# Reshaping a nanobody interface against a DUF1653 protein

The starting design is a 115-residue nanobody (VHH), modelled with all three of its CDR loops against a DUF1653 domain-containing protein from Bacillota. Every structure and outcome here is a computational prediction, and none is a laboratory measurement.

Target sequence: MDRELPRQDEIWRHFKNKLYRIVAIAQHTETGEQLVVYQAMYGDGGTYARPLDMFMSEVDRDKYPEVEQEYRFVRVE

Starting design: QLQLVESGGGLVQAGGSMRLSCAASRNVRRVYLGWHRQAPGKQRELVAKILVGVKEYADSVKGRFTISRDNTKNTVYLQMNSLKVEDTAVYYCAAKDYAAQQSYWGQGTQVTVSS

Co-folded model of the target and the binder:
Amino acid sequence: MDRELPRQDEIWRHFKNKLYRIVAIAQHTETGEQLVVYQAMYGDGGTYARPLDMFMSEVDRDKYPEVEQEYRFVRVE
Amino acid sequence: QLQLVESGGGLVQAGGSMRLSCAASRNVRRVYLGWHRQAPGKQRELVAKILVGVKEYADSVKGRFTISRDNTKNTVYLQMNSLKVEDTAVYYCAAKDYAAQQSYWGQGTQVTVSS
Repeated sequence: MDRELPRQDEIWRHFKNKLYRIVAIAQHTETGEQLVVYQAMYGDGGTYARPLDMFMSEVDRDKYPEVEQEYRFVRVE
Repeated sequence: QLQLVESGGGLVQAGGSMRLSCAASRNVRRVYLGWHRQAPGKQRELVAKILVGVKEYADSVKGRFTISRDNTKNTVYLQMNSLKVEDTAVYYCAAKDYAAQQSYWGQGTQVTVSS
């Protein structure tokens, strides 16, 4: 089932237990690809972008067999 | 503009327990709340912090301290068990709002652990 897309100011948790705030979904002007723009809620609070498909993808179970979280990022607030 | 008010510090014997409380002046569901401490002559260090069920502890307190929050009271707690003399410090309630790039600090409360 498809999950709802990230929205501005939501808080999402990466499977490594790090929190991120959603800044925006942006469209790459040259490729048309949608990017999730988000802020790390740790360290100096850097801002990053990741393709929407990659942001919404599942955890690689071969690489991380012990992780309980199904998706790489899940909304927590 | 966020005000933080600590309570619960004082004197306790080694091996004992103490609970610190910190009340926030407004809703803080979306910011980290936590505790830092500063012993004499040392740098202030993170003790514990919490946001949306995600908790982080300093290695020196894992298994002995528990952070929790009551969102209906805008209050964060630090339950300190099995206290050691080296836990003696001023404990500060702190909030970090990453969206606003702002940090807020309480006045601090002294915790003294006697042998």

Residues are numbered sequentially along each chain, without an antibody numbering scheme. In the binder's CDR1, R30 hydrogen-bonds to the backbone of target D9 and lies against target I11 and E77, while Y32 rests on target M41. In CDR2, L51, V52 and V54 gather around L19 on a target strand, with L51 also reaching target M41 and V52 reaching target V76 and E77. In CDR3, Y98 lies along the target loop from M41 to G45, and A99 meets target R21.

Each candidate carries substitutions in the binder and is compared with the parent, the best design up to that point.

## 1. Y32R and V54T

With Y32R and V54T, the binder is predicted to bind the target far less tightly. In the parent, Y32 rests on target M41 and V54 on target L19, but the candidate has no reliable pose. Both substitutions bring more polar groups to hydrophobic partners, a plausible cost, though their effects cannot be separated. The starting design remains the parent.

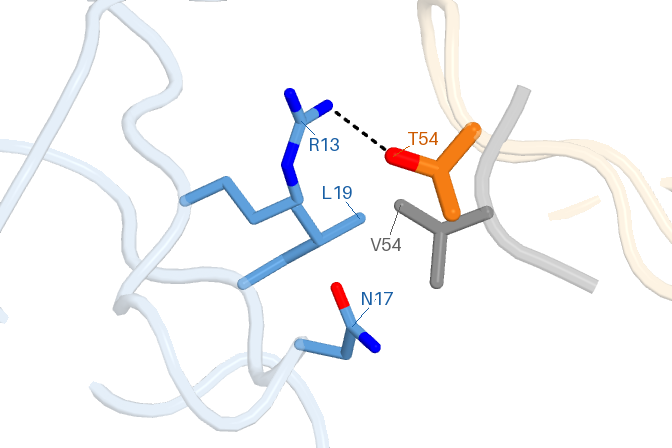
V54T beside target R13, N17 and L19, with the old side chain in gray, the new one in orange and target residues in blue. Here and below, any dashes link polar atoms that lie close in one sampled model; the text goes by what most predictions agree on, which may be fewer bonds.

## 2. Q101N

The Q101N candidate is modelled as a much worse binder than the parent. Q101, in CDR3, only grazes target Q39, yet shortening it by one methylene leaves the binder without a dependable placement. So faint a contact does not explain so large a loss. Q101 stays.

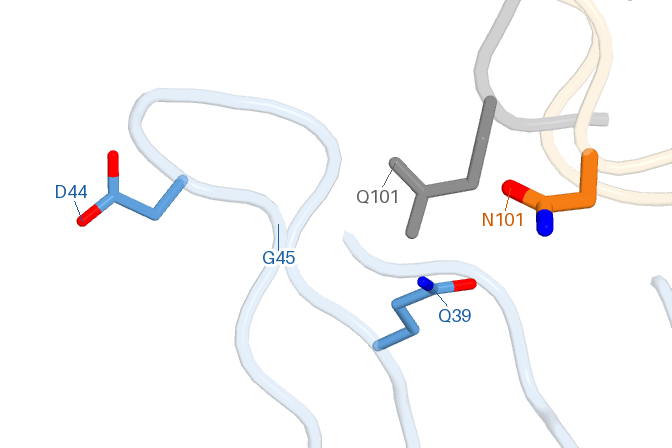
Q101N with target Q39, D44 and G45.

## 3. R29Q

Relative to the parent, R29Q leaves the predicted association with the target about the same. R29, in CDR1, just brushes target E77, whereas glutamine forms a hydrogen bond to it. That bond may merely compensate for removing a positive charge near an acidic residue. The substitution is not carried forward.

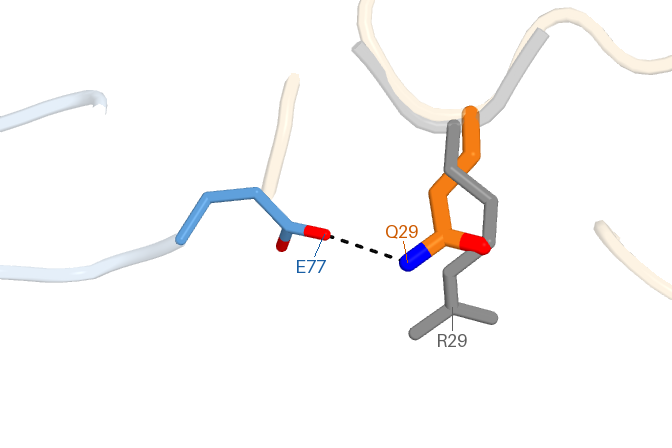
R29Q next to target E77.

## 4. A99G

With A99G, the binder is expected to hold the target far less tightly. The alanine in CDR3 sits against target R21, and the glycine candidate finds no convincing pose. Glycine removes the methyl group and frees the backbone, so it may both give up packing and loosen the loop. The parent is kept.

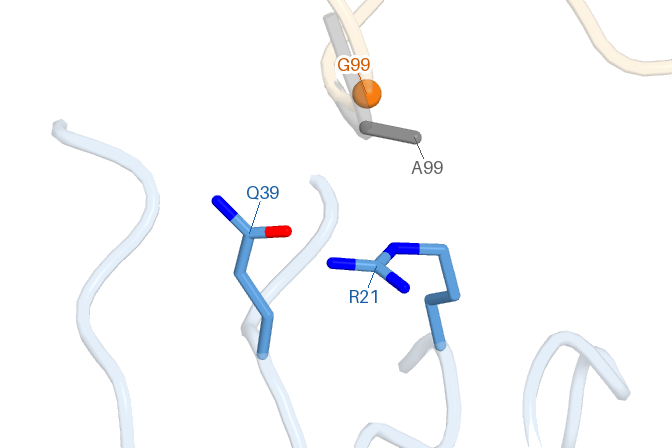
A99G near target R21 and Q39.

## 5. V54L and Y98W

The candidate carrying V54L and Y98W is predicted to be a far worse binder than the parent. Originally, V54 contacts target L19, while Y98 lies against target M41, Y42 and G45. Y98 also hydrogen-bonds to the backbone of target G43 and, through its own backbone, to target Q39. With both side chains enlarged, no trustworthy pose emerges. Either substitution, or their combination, could be responsible, and neither is kept.

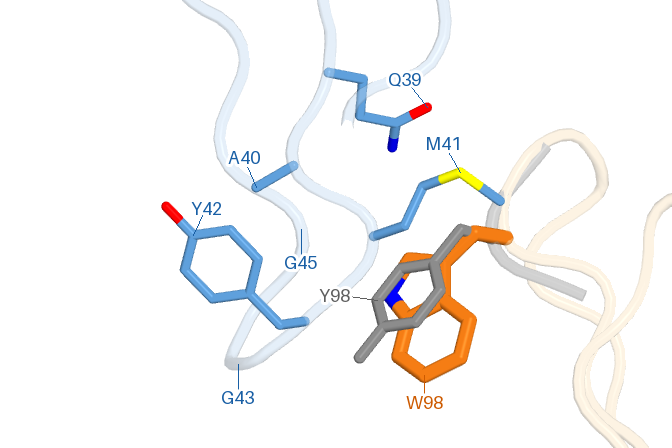
Y98W among target Q39, M41, Y42, G43 and G45.

## 6. A99K

Relative to the parent, A99K strengthens the modelled association. Lysine preserves alanine's contact with target R21 and extends to target D9, lying against it and forming a salt bridge. Its build seems to suit this spot: a hydrocarbon stem can run alongside the arginine while the charged tip meets the aspartate. This candidate becomes the parent.

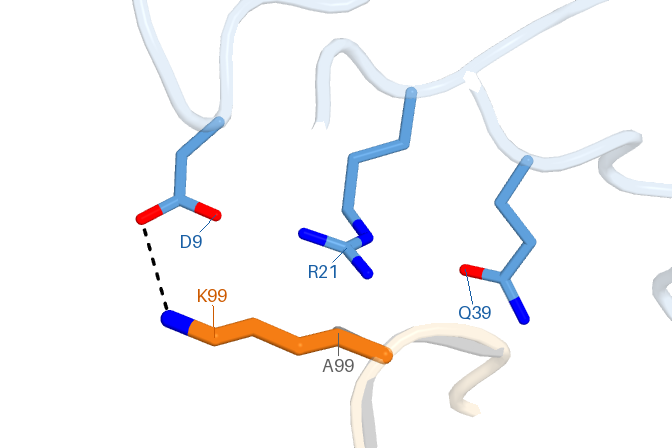
A99K with target D9, R21 and Q39.

## 7. Q101R

With Q101R, the binder is predicted to bind more tightly. Where glutamine only skimmed target Q39, arginine hydrogen-bonds to the backbone of target D44 and G45. Its long side chain ends in a hydrogen-bond donor group well matched to backbone carbonyls, which probably gives CDR3 a further hold on this loop. Q101R joins A99K in the parent.

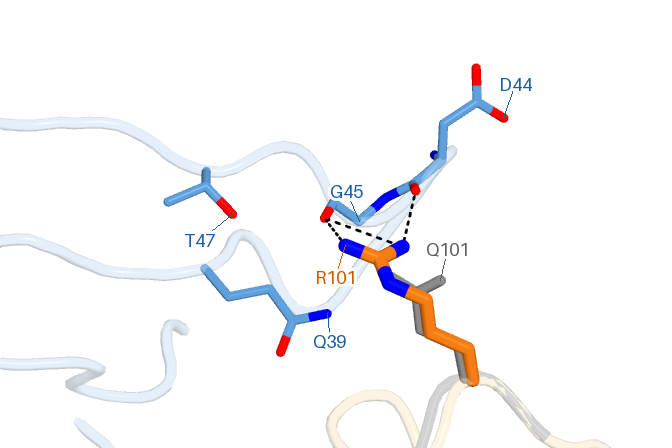
Q101R beside target Q39, D44, G45 and T47.

## 8. V31Y

The V31Y candidate is computed to be a worse binder than the parent. Neither residue at this CDR1 position makes a persistent contact with the target. Elsewhere, binder Y32 gains packing against target L19, while binder Y98 loses its hydrogen bond to the backbone of target G43. The bulky ring may act indirectly, by shifting neighboring loops. V31 is retained.

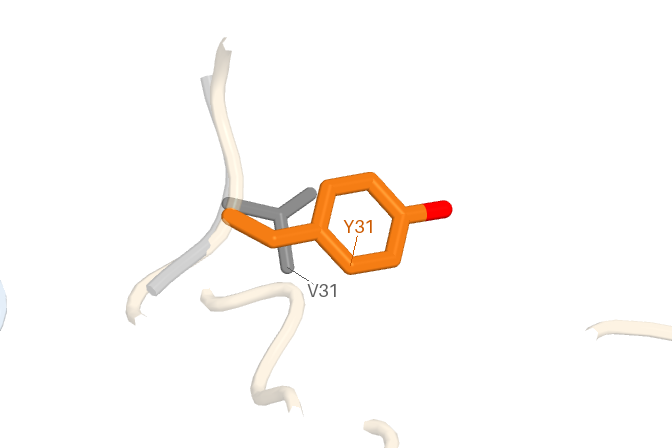
V31Y, with no target residue near enough to be drawn.

## 9. R101E

Relative to the parent, R101E weakens the predicted association. Arginine's hydrogen bonds to the backbone of target D44 and G45 disappear, and glutamate finds no lasting contact in their place. A carboxylate cannot donate to backbone carbonyls and may also be repelled by target D44. The parent keeps R101.

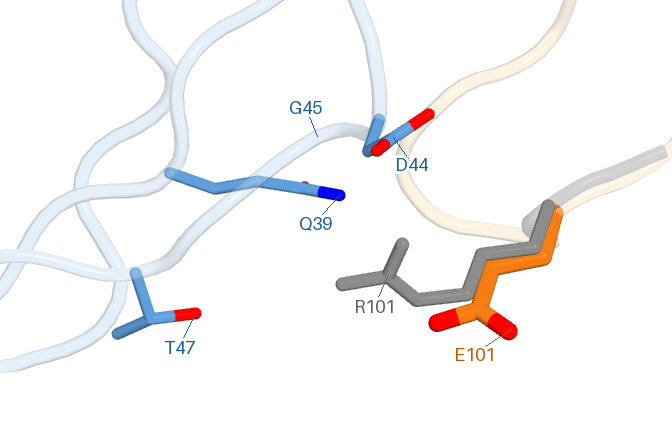
R101E beside target Q39, D44, G45 and T47.

## 10. L51S

With L51S, the binder is expected to bind much less tightly. L51, in CDR2, spans target L19 and M41, and the serine candidate cannot be placed with confidence. A short, polar side chain would probably leave a gap over this hydrophobic patch, where leucine can exclude water. L51 stays.

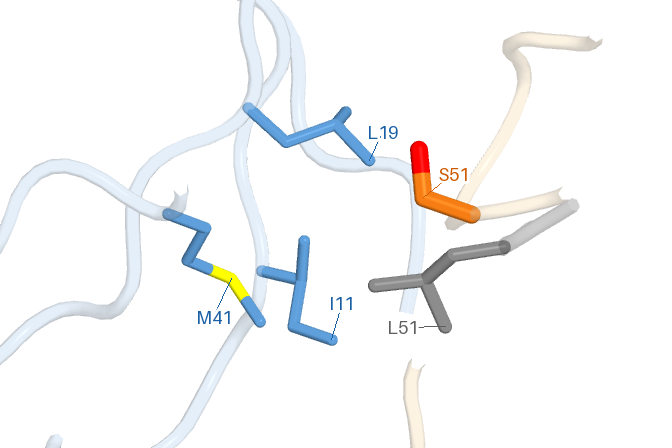
L51S, laid onto the parent's pose, with target I11, L19 and M41.

## 11. R29K

The R29K candidate is modelled as about as good a binder as the parent. In the current parent, R29 forms a salt bridge with target E77. Lysine keeps that bridge and adds some packing against the same residue, so the two positive side chains look interchangeable here. The parent is unchanged.

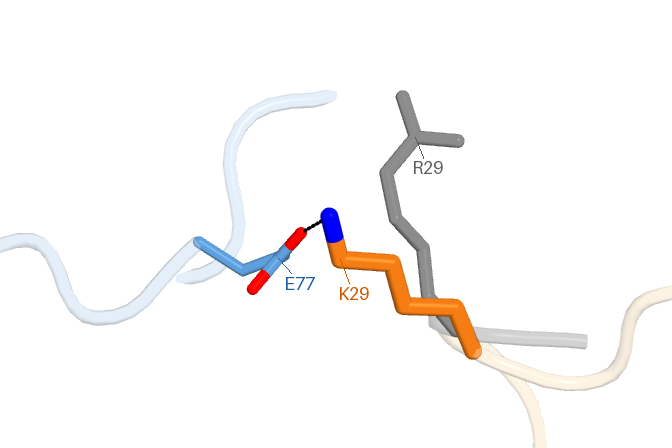
R29K next to target E77.

## 12. K99E

Relative to the parent, K99E greatly weakens the computed association. Lysine lies against target D9 and R21 and pairs its charge with D9, whereas glutamate yields no reliable pose. An acid might seem a reasonable partner for target R21, but the result suggests that turning attraction to D9 into repulsion matters more. K99 is retained.

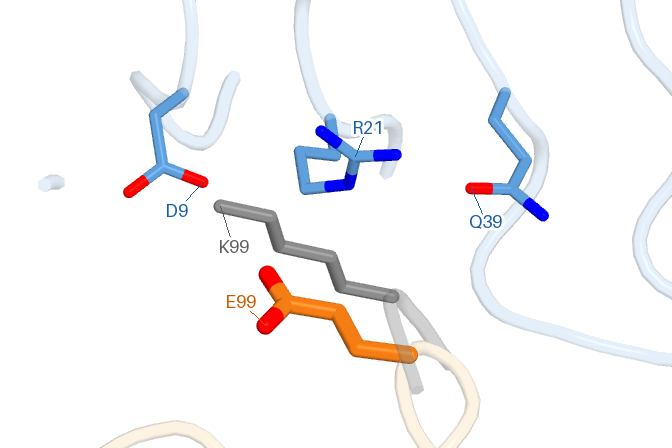
K99E with target D9, R21 and Q39.

## 13. V52L

With V52L, the binder is predicted to grip the target more tightly. Valine contacts target L19, V76 and E77, while leucine keeps E77 and exchanges the others for target I11. Binder L51 also loses its contact with target M41. The longer side chain may fit well against I11, but this trade does not clearly explain the gain. V52L is carried forward.

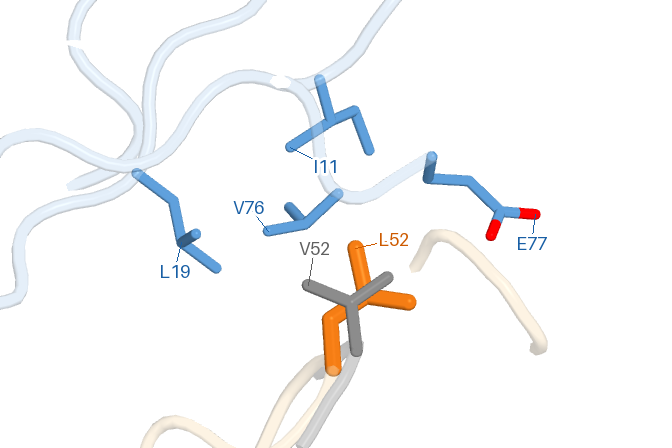
V52L among target I11, L19, V76 and E77.

## 14. Y98M

The Y98M candidate is expected to be a far worse binder than the parent. Methionine still lies against target M41 and Y42, but it loses the packing on target G45 and the hydrogen bonds to target Q39 and G43. Next door, binder K99 stops packing against target D9 and comes close to the like charge of target R21. A flexible chain apparently cannot brace CDR3 as the ring does. Y98 stays.

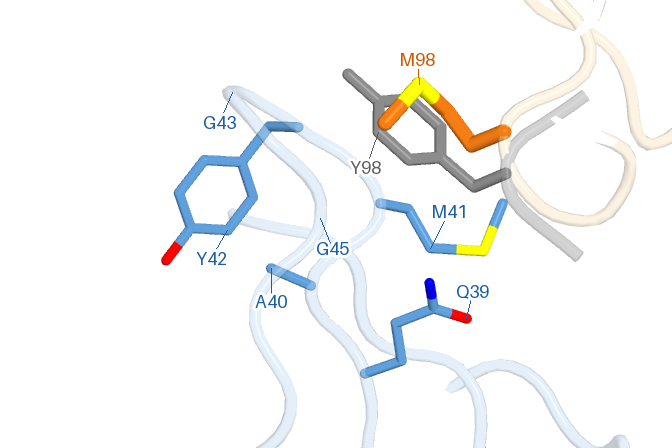
Y98M among target Q39, M41, Y42, G43 and G45.

## 15. Y32E and Y98W

Relative to the parent, Y32E and Y98W together strengthen the predicted association. W98 keeps the bond from its backbone to target Q39, lies against target M41, Y42, G43 and G45, and hydrogen-bonds to the backbone of M41 instead of G43. E32 only brushes target M41, where tyrosine had rested. Meanwhile, binder L51 regains target M41, and binder R101 loses its bond to target D44.

The broad indole may cover the loop better once position 32 is smaller, but neither substitution can be credited alone. Y98W also appeared in candidate 5, with a different partner and parent, so context seems to matter. Both substitutions enter the parent.

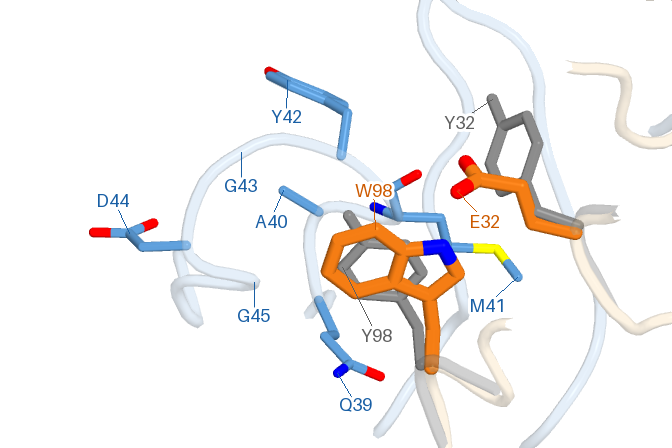
Y98W and Y32E with the target segment from Q39 to G45.

## 16. V54A

With V54A, the binder is modelled as binding less tightly. Valine here rests on target N17 and L19, while alanine makes no sustained contact. A lone methyl group is probably too short to reach from CDR2 to this strand. V54 is kept.

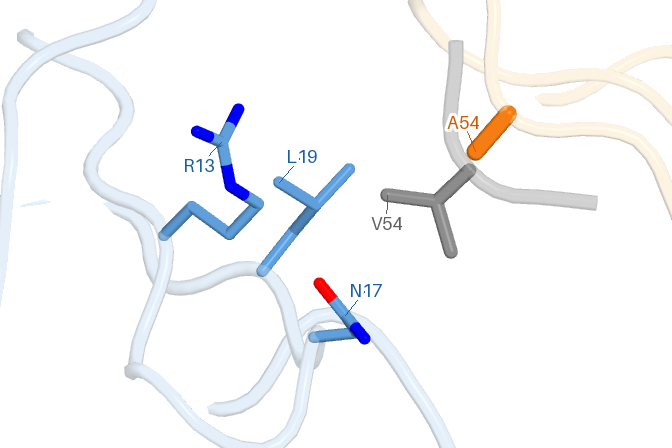
V54A beside target R13, N17 and L19.

## 17. W98R

The W98R candidate is predicted to be a worse binder than the parent. Arginine retains the hydrogen bonds to target Q39 and M41 and adds one to the backbone of target G43, but it no longer packs against G43 or G45. Binder R101 loses its bond to target G45, while binder L52 picks up target L19. Extra hydrogen bonding seems not to repay the loss of ring surface. W98 stays.

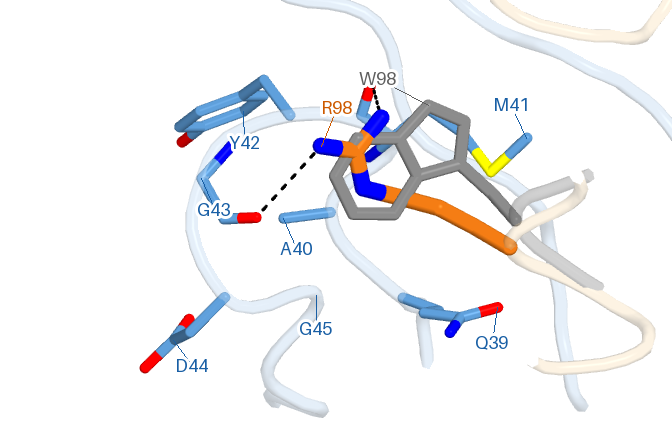
W98R along the target segment from Q39 to G45.

## 18. L52V

Relative to the parent, L52V makes little difference to the computed association. Leucine contacts target I11 and E77, and valine now contacts target I11 and V76. Valine did not reach I11 before candidate 13, which may be why returning to it has no evident cost in this background. The parent keeps L52.

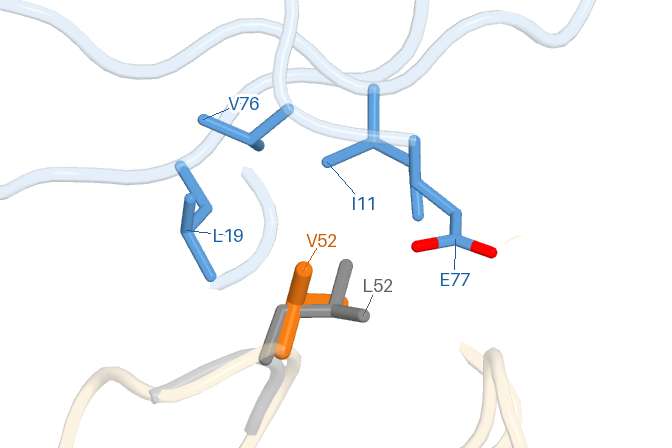
L52V among target I11, L19, V76 and E77.

## 19. W98I

With W98I, the binder is expected to bind far less tightly. Tryptophan covers target M41, Y42, G43 and G45, whereas the isoleucine candidate has no dependable pose. Isoleucine offers neither a flat face nor a side-chain hydrogen-bond donor, suggesting that hydrophobicity alone is insufficient here. The substitution is dropped.

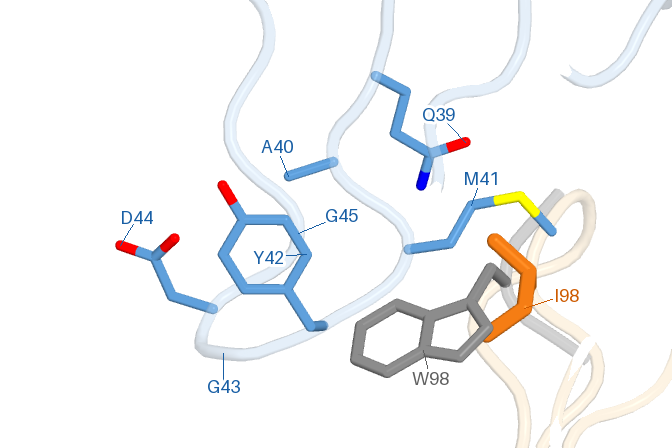
W98I, laid onto the parent's pose, with the target segment from Q39 to G45.

## The best design

Candidate 15 is the best overall, carrying Y32E, V52L, Y98W, A99K and Q101R. It is predicted to bind far better than the starting design, and its interface is modelled with confidence.

Final sequence: QLQLVESGGGLVQAGGSMRLSCAASRNVRRVELGWHRQAPGKQRELVAKILLGVKEYADSVKGRFTISRDNTKNTVYLQMNSLKVEDTAVYYCAAKDWKARQSYWGQGTQVTVSS

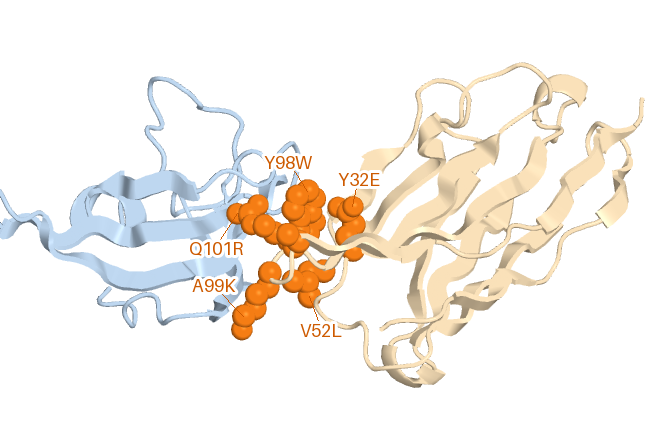
The whole final complex, with the target in pale blue, the binder in pale orange and side chains that differ from the start as orange spheres.

## What this target wants from a binder

In CDR3, the predictions favor an aromatic side chain that can donate a hydrogen bond at position 98, laid along the target loop from M41 to G45. Tyrosine serves, and tryptophan paired with E32 does better. They also favor long, positive side chains nearby: K99 to meet target D9, and R101 to reach the target backbone around G45.

In CDR2, they favor medium-sized hydrophobic residues: L51 across target L19 and M41, leucine or valine at 52 where it can reach target I11, and V54 against target N17 and L19. In CDR1, position 29 tolerates arginine, lysine or glutamine near target E77. Binder R30 contacts target D9, I11 and E77, although no candidate tests its importance.

The predictions argue against acidic residues at binder positions 99 and 101, glycine at 99, asparagine at 101, small side chains at 51 and 54, tyrosine at 31, and replacing the ring at 98 with methionine, arginine or isoleucine.